Student: How does a nanobody grip a helical surface where greasy side chains lie among charged and polar ones? That is the problem posed by this DUF6438 domain-containing protein from an unclassified Paenibacillus.

Target: MFKSISLERTVCLGSCPIYKVVLFADGTVFWEGEAFVHCLGNHEWMISTDAVESIQQLLDSFGFRTFTYESVLWMEDLPSCMITVEYMDDEIIVLDHPYGITELDKHITTFEKALEHLIGTAPYVGSKNKGSS

Starting nanobody: QVQLQESGGGLEQPGGSLRLSCATSGVIPDYSLLGWYRQAPGKQRELVATFFIGGPPAYADFVEGRFTISRDNAKNTVYLQMNGLRPEDTAVYYCHAFVDDDDTNDLYEYWGQGTQVTVSS

Predicted structure:
């Protein structure tokens, strides 16, 4: 069981959303929008206990606690999705995923987007040109 | 577009077994997240089991080792093997998918229409 999850999307060479979100096990979410998002600054909301349980199962199905990813990318201009999970036993696991052009990372990006979906970031990120939703 | 169609529900006795199937149509990329949810009368819909294609499954605590989720890649079918059925397993069971669109950077969520599982007391 997680105590907290943070997810941060960092700067890129374009207009990509830059923000940080933190979820606590009680369903409290803190948001900080930095750039290229609908909601700049600090916001907070609550998600349901069912959503929190779904997020725990998402972590388990991904195998997050034992997942290892080593990026050897030296290109500092790639955006990253950094996910930090603190577990109830105080273990802290960090996934720092500098994502780009490789198809081998799709299971990681699907996990990242599913996590964002369950946390409820979409209204805060915004986008009129995202395609079907 | 993706369509999900459940089958295999029905009436069963306590301790019995059922195998639910979810036929998928359309393109389901290998990195998709698939799963089963259930909803009993008067209750909220809850996750039963989920997995990333090619990854390990995860189960809700109430499953207690009785259910197994799996996929037949050749048939594009997701299964939920349900053993040791109990009256509290009575619910409509829904197939679920998260599919990431390569081109639009959007995540699409799909649900089936549901299949009824009834366990007599």
């Amino acid at each position: 069981m997680f105590k907290s999850i943070s997810l941060e999307r960092t700067v890129c060479l374009g207009s990509c959303p830059i923000y940080k979100v933190v979820l606590f096990a009680d369903g409290t979410v803190f948001w900080e929008g930095e750039a290229f998002v609908h909601c700049l600054g600090n916001h907070e909301w609550m998600i349901s206990t069912d959503a929190v349980e779904s997020i725990q199962q998402l972590l388990d199905s991904f195998g997050f606690r034992t997942f290892t990813y080593e990026s050897v990318l030296w290109m500092e201009d790639l955006p990253s999705c950094m996910i930090t999970v603190e577990y109830m036993d105080d273990e802290i696991i960090v996934l720092d995923h500098p994502y780009g052009i490789t198809e081998l990372d799709k299971h990681i990006t699907t996990f990242e987007k599913a996590l964002e979906h369950l946390i409820g970031t979409a209204p805060y990120v915004g986008s009129k040109n995202k395609g079907s939703s | 577009q993706v369509q999900l169609q459940e089958s295999g529900g029905g009436l069963e006795q306590p301790g019995g077994s059922l195998r639910l199937s979810c036929a998928t149509s359309g393109v389901i990329p290998d990195y998709s997240l698939l799963g089963w949810y259930r909803q009993a009368p008067g209750k909220q819909r809850e996750l039963v089991a989920t997995f990333f294609i090619g990854g390990p499954p995860a189960y809700a605590d109430f499953v207690e080792g009785r259910f197994t989720i799996s996929r037949d890649n050749a048939k594009n079918t997701v299964y939920l093997q349900m053993n040791g059925l109990r009256p509290e397993d009575t619910a409509v069971y829904y197939c679920h998918a998260f599919v990431d669109d390569d081109d639009t950077n959007d995540l699409y969520e799909y649900w089936g229409q549901g299949t009824q599982v009834t366990v007599s007391s």

Tutor: It has to cover the greasy groups without stranding polar ones away from water. Here the target's L58, F62, F111 and A114 sit near its Q57, T110, K106 and K113. The binder starts with F52 on the first group, F98 against the target's A114 and H117, and D100 and D102 paired with the two lysines. Numbering runs sequentially along each chain, with no antibody scheme, and mutations are always in the binder. All structures and outcomes here are predictions from modeled complexes, not measurements.

Student: With A58F+D106Q+E109N, is the binder predicted to become less sticky toward the target?

Tutor: Yes, less sticky, so the starting design remains the current lead. In CDR2, A58 fits against the target's Q57 and S61, while CDR3's D106 and E109 only graze the target's K113 and H117. This candidate has no reliable pose. A ring may be too bulky at 58, but the three mutations cannot be separated.

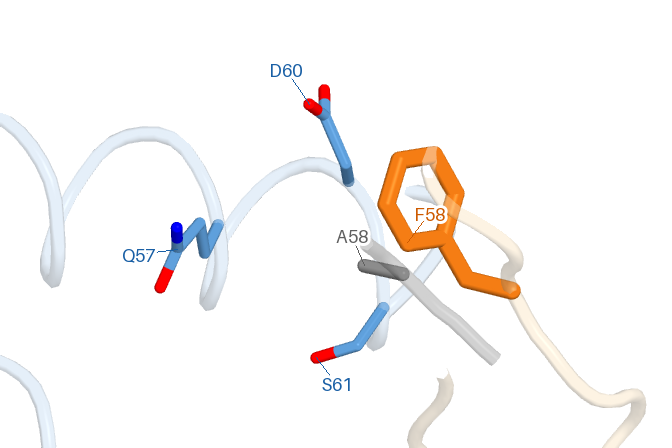
A58F near target Q57, D60 and S61, with the old side chain gray, the new one orange and target residues blue. Only one of the repeated predictions is pictured each time, with dashes for its possible hydrogen bonds; the text follows the consensus of the predictions, so the two can differ.

Student: Suppose G55R were present. Would we expect a poorer binder?

Tutor: No, a better one is predicted, and it becomes the current lead. The CDR2 glycine has no lasting contact, whereas arginine reaches the target, lying against H107 and hydrogen bonding to the F62 backbone. The binder's D100 also gains a hydrogen bond to target T109. The long side chain probably helps by engaging surface that glycine cannot reach.

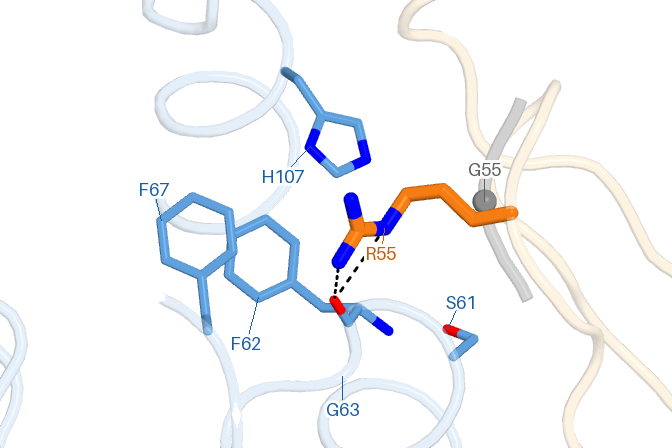
G55R with target S61, F62, G63, F67 and H107.

Student: True or false: F52L+D106F weakens predicted binding.

Tutor: True, and greatly, so neither is kept. CDR2's F52 spreads over the target's L58, S61, F62, H107, T110 and F111, while the binder's D106 brushes target K113 and K130. No dependable pose emerges. Shrinking the central ring could matter, as could replacing an acid near lysines with a greasy group.

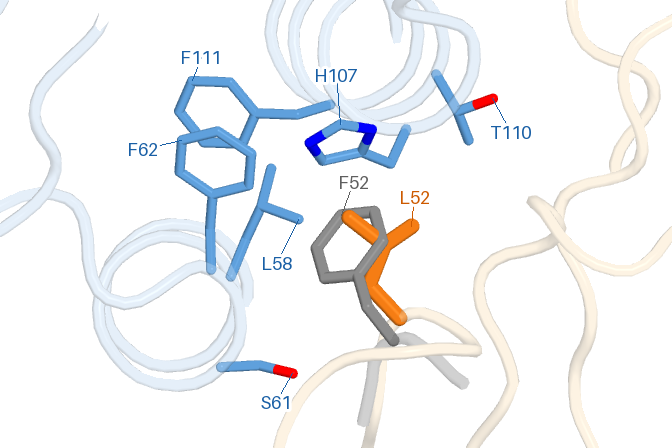
F52L with target L58, S61, F62, H107, T110 and F111.

Student: Does D100L+L107A strengthen or weaken the modeled complex?

Tutor: It strengthens it greatly, and both enter the current lead. In CDR3, position 100 gives up its salt bridge to target K113 and hydrogen bond to T109, and leucine rests on T109 and T110 instead. A107 keeps target K113 but loses A114. The binder's L33 also gains contact with target L58. Threonine methyl groups may suit leucine better than a charge that must shed water, though the gain belongs to the pair.

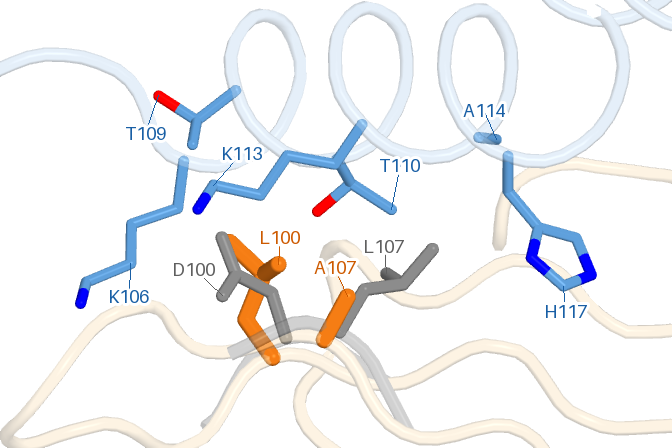
D100L+L107A with target K106, T109, T110, K113, A114 and H117.

Student: Would Y31D+F98E make the binder less sticky in the predictions?

Tutor: Yes, far less, and we discard it. In CDR1, D31 keeps the tyrosine's contacts with target K106 and H107 and its backbone hydrogen bond to T110. In CDR3, E98 stays on target A114 and H117, even hydrogen bonding to the histidine, but loses K113. The binder's D102 and N105 lose hydrogen bonds to target K106. Two acids plausibly cover this surface less well than two rings.

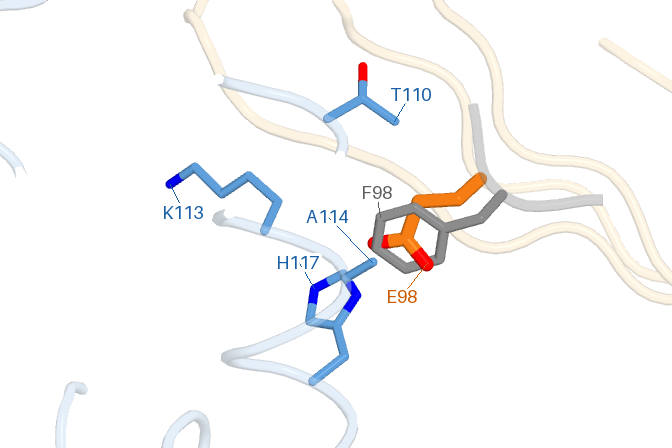
F98E with target T110, K113, A114 and H117.

Student: If L33M were present, would the predicted binder be poorer?

Tutor: No, about as good as before, and the current lead keeps leucine. Either CDR1 side chain touches target L58, with small gains and losses elsewhere. Both are flexible and hydrophobic, which may make them interchangeable here.

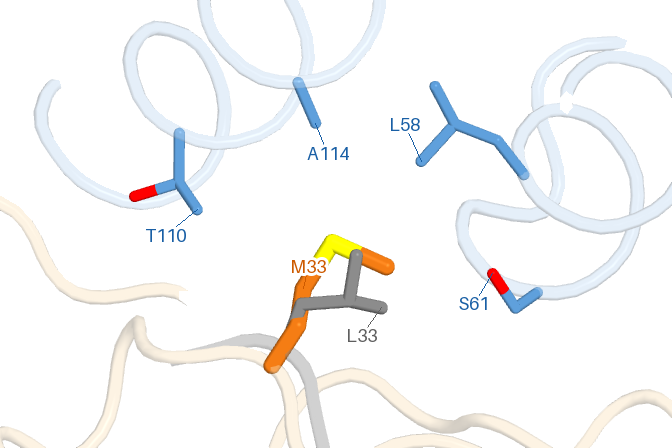
L33M with target L58, S61, T110 and A114.

Student: True or false: L33I+P56L+Y59L gives a weaker binder in the model.

Tutor: True, it is weaker and is dropped. Isoleucine at 33 touches target T110 in place of L58. In CDR2, L56 gains a backbone hydrogen bond to target S61, and position 59 still only skims Q57. The binder's N105 loses its backbone bond to target K113. Altered branching at 33 or the loss of a stiffening proline could be responsible.

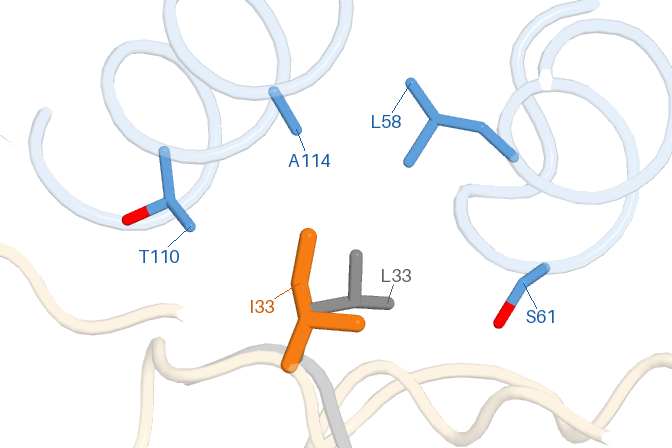
L33I with target L58, S61, T110 and A114.

Student: Is L100F expected to strengthen or weaken the complex?

Tutor: To weaken it sharply, so leucine stays. The ring keeps target T109 but loses T110, and the binder's D102 and N105 lose their hydrogen bonds to target K106. Since this is a lone mutation, it suggests that greasiness is not enough: a large, flat side chain seems to disturb the neighboring loop.

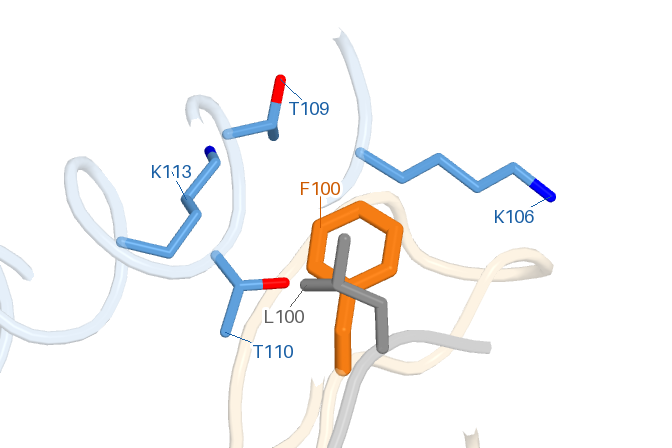
L100F with target K106, T109, T110 and K113.

Student: With Y31D+F98W, does predicted stickiness fall?

Tutor: Yes, steeply, and the current lead stands. D31 loses target H107. W98 reaches target L118 and keeps A114 and H117, but gives up K113. The whole pose moves, and the binder's L33 leaves target L58. Tryptophan may be too large, yet Y31D appears in both candidates that change 98 so far and could account for either loss.

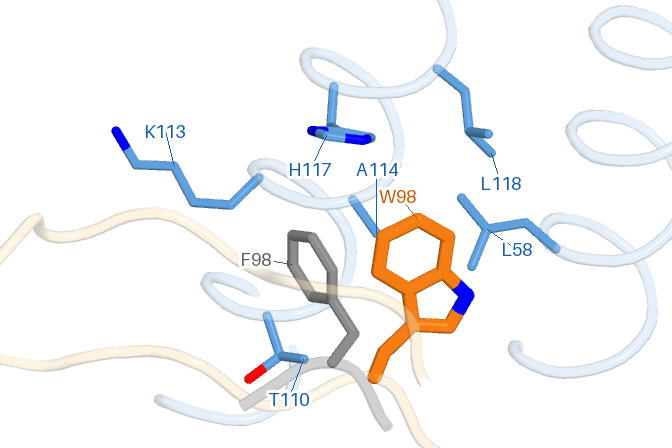
F98W with target L58, T110, K113, A114, H117 and L118.

Student: Suppose F52L came alone. Would we expect a poorer binder?

Tutor: No, the prediction is about level, and F52 stays. Leucine keeps target F62 and T110 but loses L58 and F111, while the backbone at 52 and 56 hydrogen bonds to target S61, perhaps compensating. That points to D106F, or the combination, for the earlier loss, although the lead has changed since then.

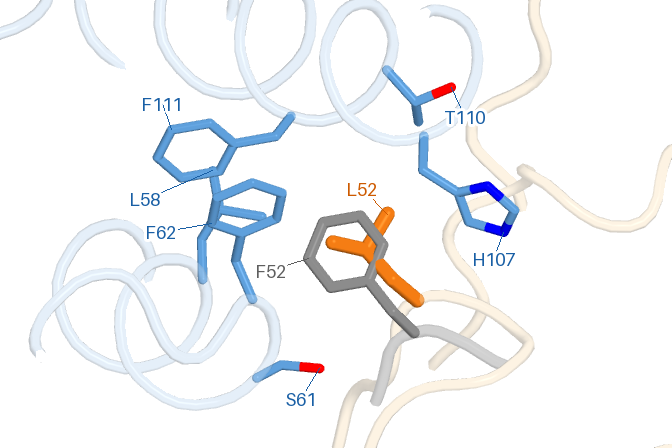
F52L with target L58, S61, F62, H107, T110 and F111.

Student: True or false: Y31F+D101E+A107L weakens the computed binding.

Tutor: False, it strengthens it, and all three join the current lead. F31 makes the same contacts as tyrosine, so the hydroxyl looks dispensable. CDR3's D101 barely reaches target K106, and E101 has no stable contact. Leucine, restored at 107, regains target A114, and L100 now lies against target K106, although R55 loses its bond to the F62 backbone. Better nonpolar coverage is a plausible cause, but no mutation is isolated.

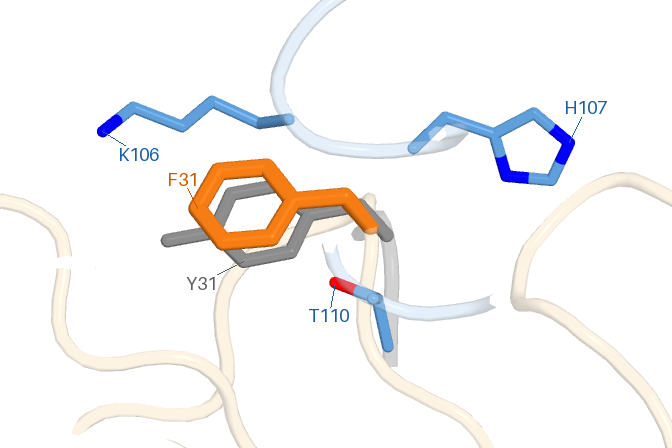
Y31F with target K106, H107 and T110.

Student: Does L107S+E109Q strengthen or weaken the predicted complex?

Tutor: It weakens it, so neither is carried forward. S107 holds target K113 but loses A114. The binder's Q109 touches and hydrogen bonds to target H117 just as glutamate does. Alanine at 107 also lacks A114 and features in a large gain, so lost reach may not be the whole story. Serine's polarity or the missing charge at 109 could contribute.

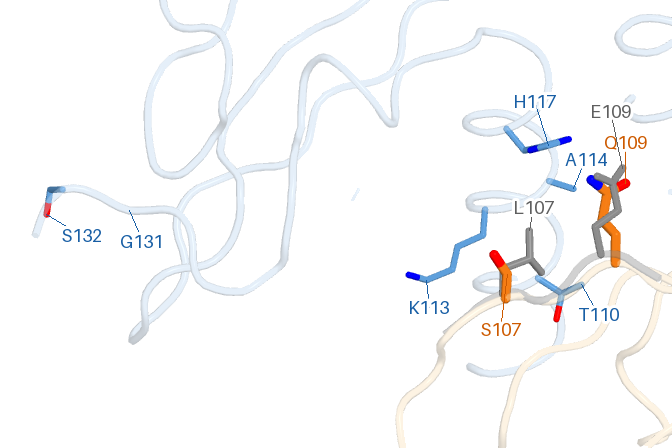
L107S+E109Q with target T110, K113, A114, H117, G131 and S132.

Student: Would N105P leave the modeled binder less sticky?

Tutor: Yes, less sticky, and asparagine stays. This CDR3 residue hydrogen bonds to target K106, rests on T109 and makes a backbone bond to K113. Proline keeps only the backbone bond. It has no side-chain amide to offer the lysine, which likely explains the loss, and it may also constrain the loop.

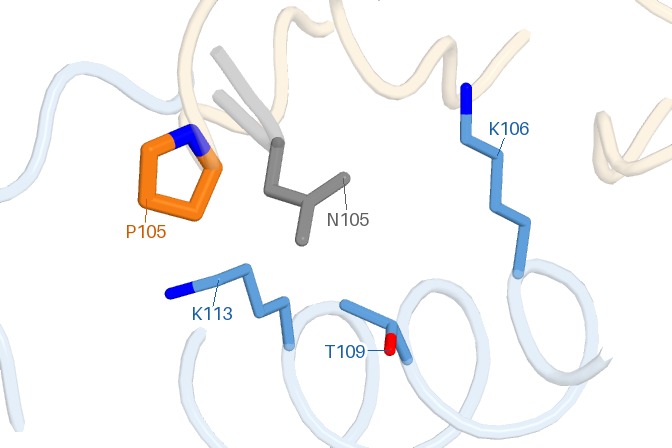
N105P with target K106, T109 and K113.

Student: Suppose F98G+N105R+Y108F were present. Would the predicted binder be poorer?

Tutor: Yes, far poorer, and it is set aside. No trustworthy pose forms, so the reasons are guesses. Glycine removes the ring covering target A114 and H117, and arginine brings positive charge to a position beside target K106 and K113. The binder's Y108, also in CDR3, has no steady contact to lose.

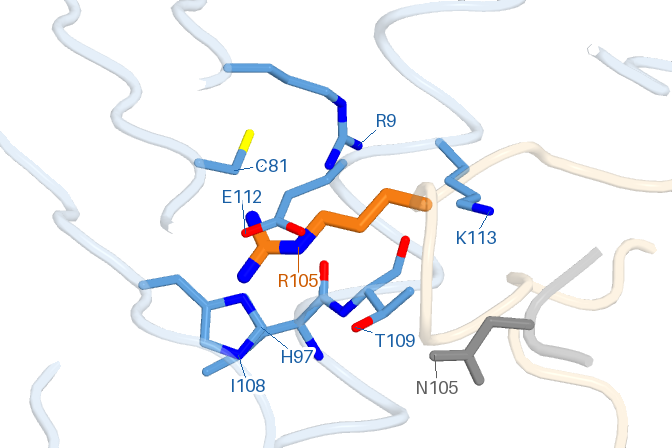
N105R, laid onto the earlier design's pose, with target R9, C81, H97, I108, T109, E112 and K113.

Student: True or false: F31I+T50F is expected to weaken binding.

Tutor: True, by a wide margin, so the current lead is unchanged. I31 preserves the ring's contacts with target K106, H107 and T110. In CDR2, T50 touches target Q57, and phenylalanine adds S54 and L58. New hydrogen bonds even appear elsewhere, so the contacts do not explain this result. Crowding at 50 or a poorer fit at 31 is possible.

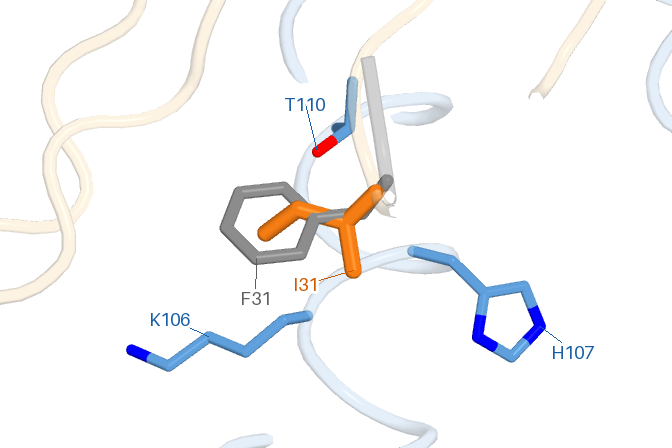
F31I with target K106, H107 and T110.

Student: Does Y59P+F98L+Y110T strengthen or weaken the complex in the model?

Tutor: It weakens it greatly and is not kept. L98 reaches target A114 but no longer H117. P59 loses a faint contact with target Q57, and the binder's T50 and A58 also slip off that glutamine, hinting that proline distorts CDR2. The binder's position 110 makes no lasting contact either way.

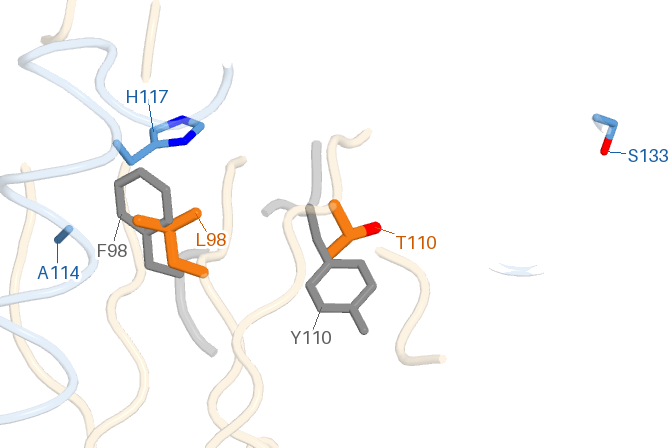
F98L+Y110T with target A114, H117 and S133.

Student: With F31Y+F98L+L100N, is the binder predicted to be less sticky?

Tutor: Yes, much less, so the current lead holds. Y31 keeps target K106 and H107 but lacks the backbone bond to T110. L98 touches both target A114 and H117 this time. N100 only grazes the target where leucine lies against K106 and T109, and the binder's D102 and N105 lose their bonds to K106. That echoes L100F and suggests leucine helps seat the loop, though the other mutations may contribute.

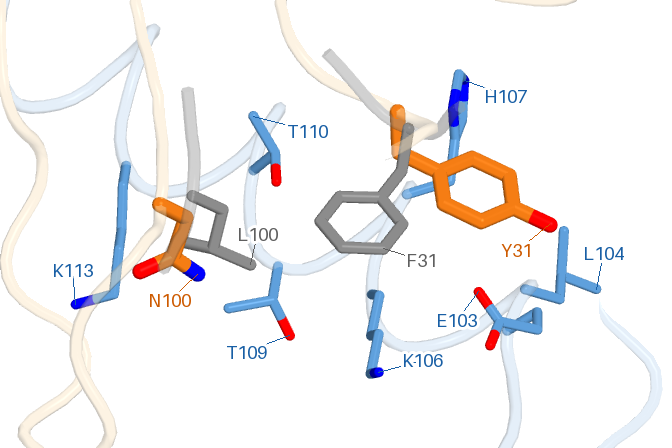
L100N+F31Y with target E103, L104, K106, H107, T109, T110 and K113.

Student: Which design comes out best overall?

Tutor: The current lead, carrying Y31F+G55R+D100L+D101E, with L107 back as it began. It is predicted to bind far better than the start, with a confidently modeled interface in which R55 hydrogen bonds to target H107.

Final nanobody: QVQLQESGGGLEQPGGSLRLSCATSGVIPDFSLLGWYRQAPGKQRELVATFFIGRPPAYADFVEGRFTISRDNAKNTVYLQMNGLRPEDTAVYYCHAFVLEDDTNDLYEYWGQGTQVTVSS

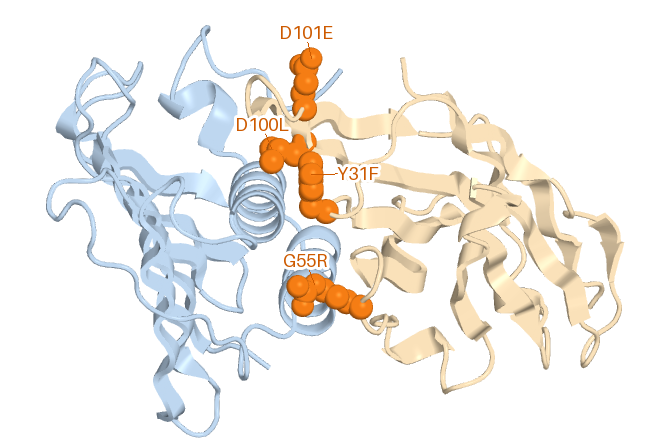
The final complex, with the target pale blue, the binder pale orange and side chains that differ from the start as orange spheres.

Student: So what does this target want from a binder?

Tutor: The predictions favor well-fitted hydrophobic side chains bordered by polar contacts. On the binder, that means leucine at 100 against target K106 and T109, and phenylalanine or leucine at 52 over target F62 and T110. They also favor an aromatic ring at 31, phenylalanine at 98 over target A114 and H117, and probably leucine at 107, though that evidence comes from combined mutations. Around these, the binder's R55 engages target H107, while its D102 and N105 hold target K106.

Avoid phenylalanine at 100 and proline at 105, each predicted to weaken binding by itself. Be wary of polar residues at 100, acids at 31 and 98, and bulky rings at 50 and 58. An extra contact or salt bridge does not guarantee better predicted binding, because fit appears to matter more.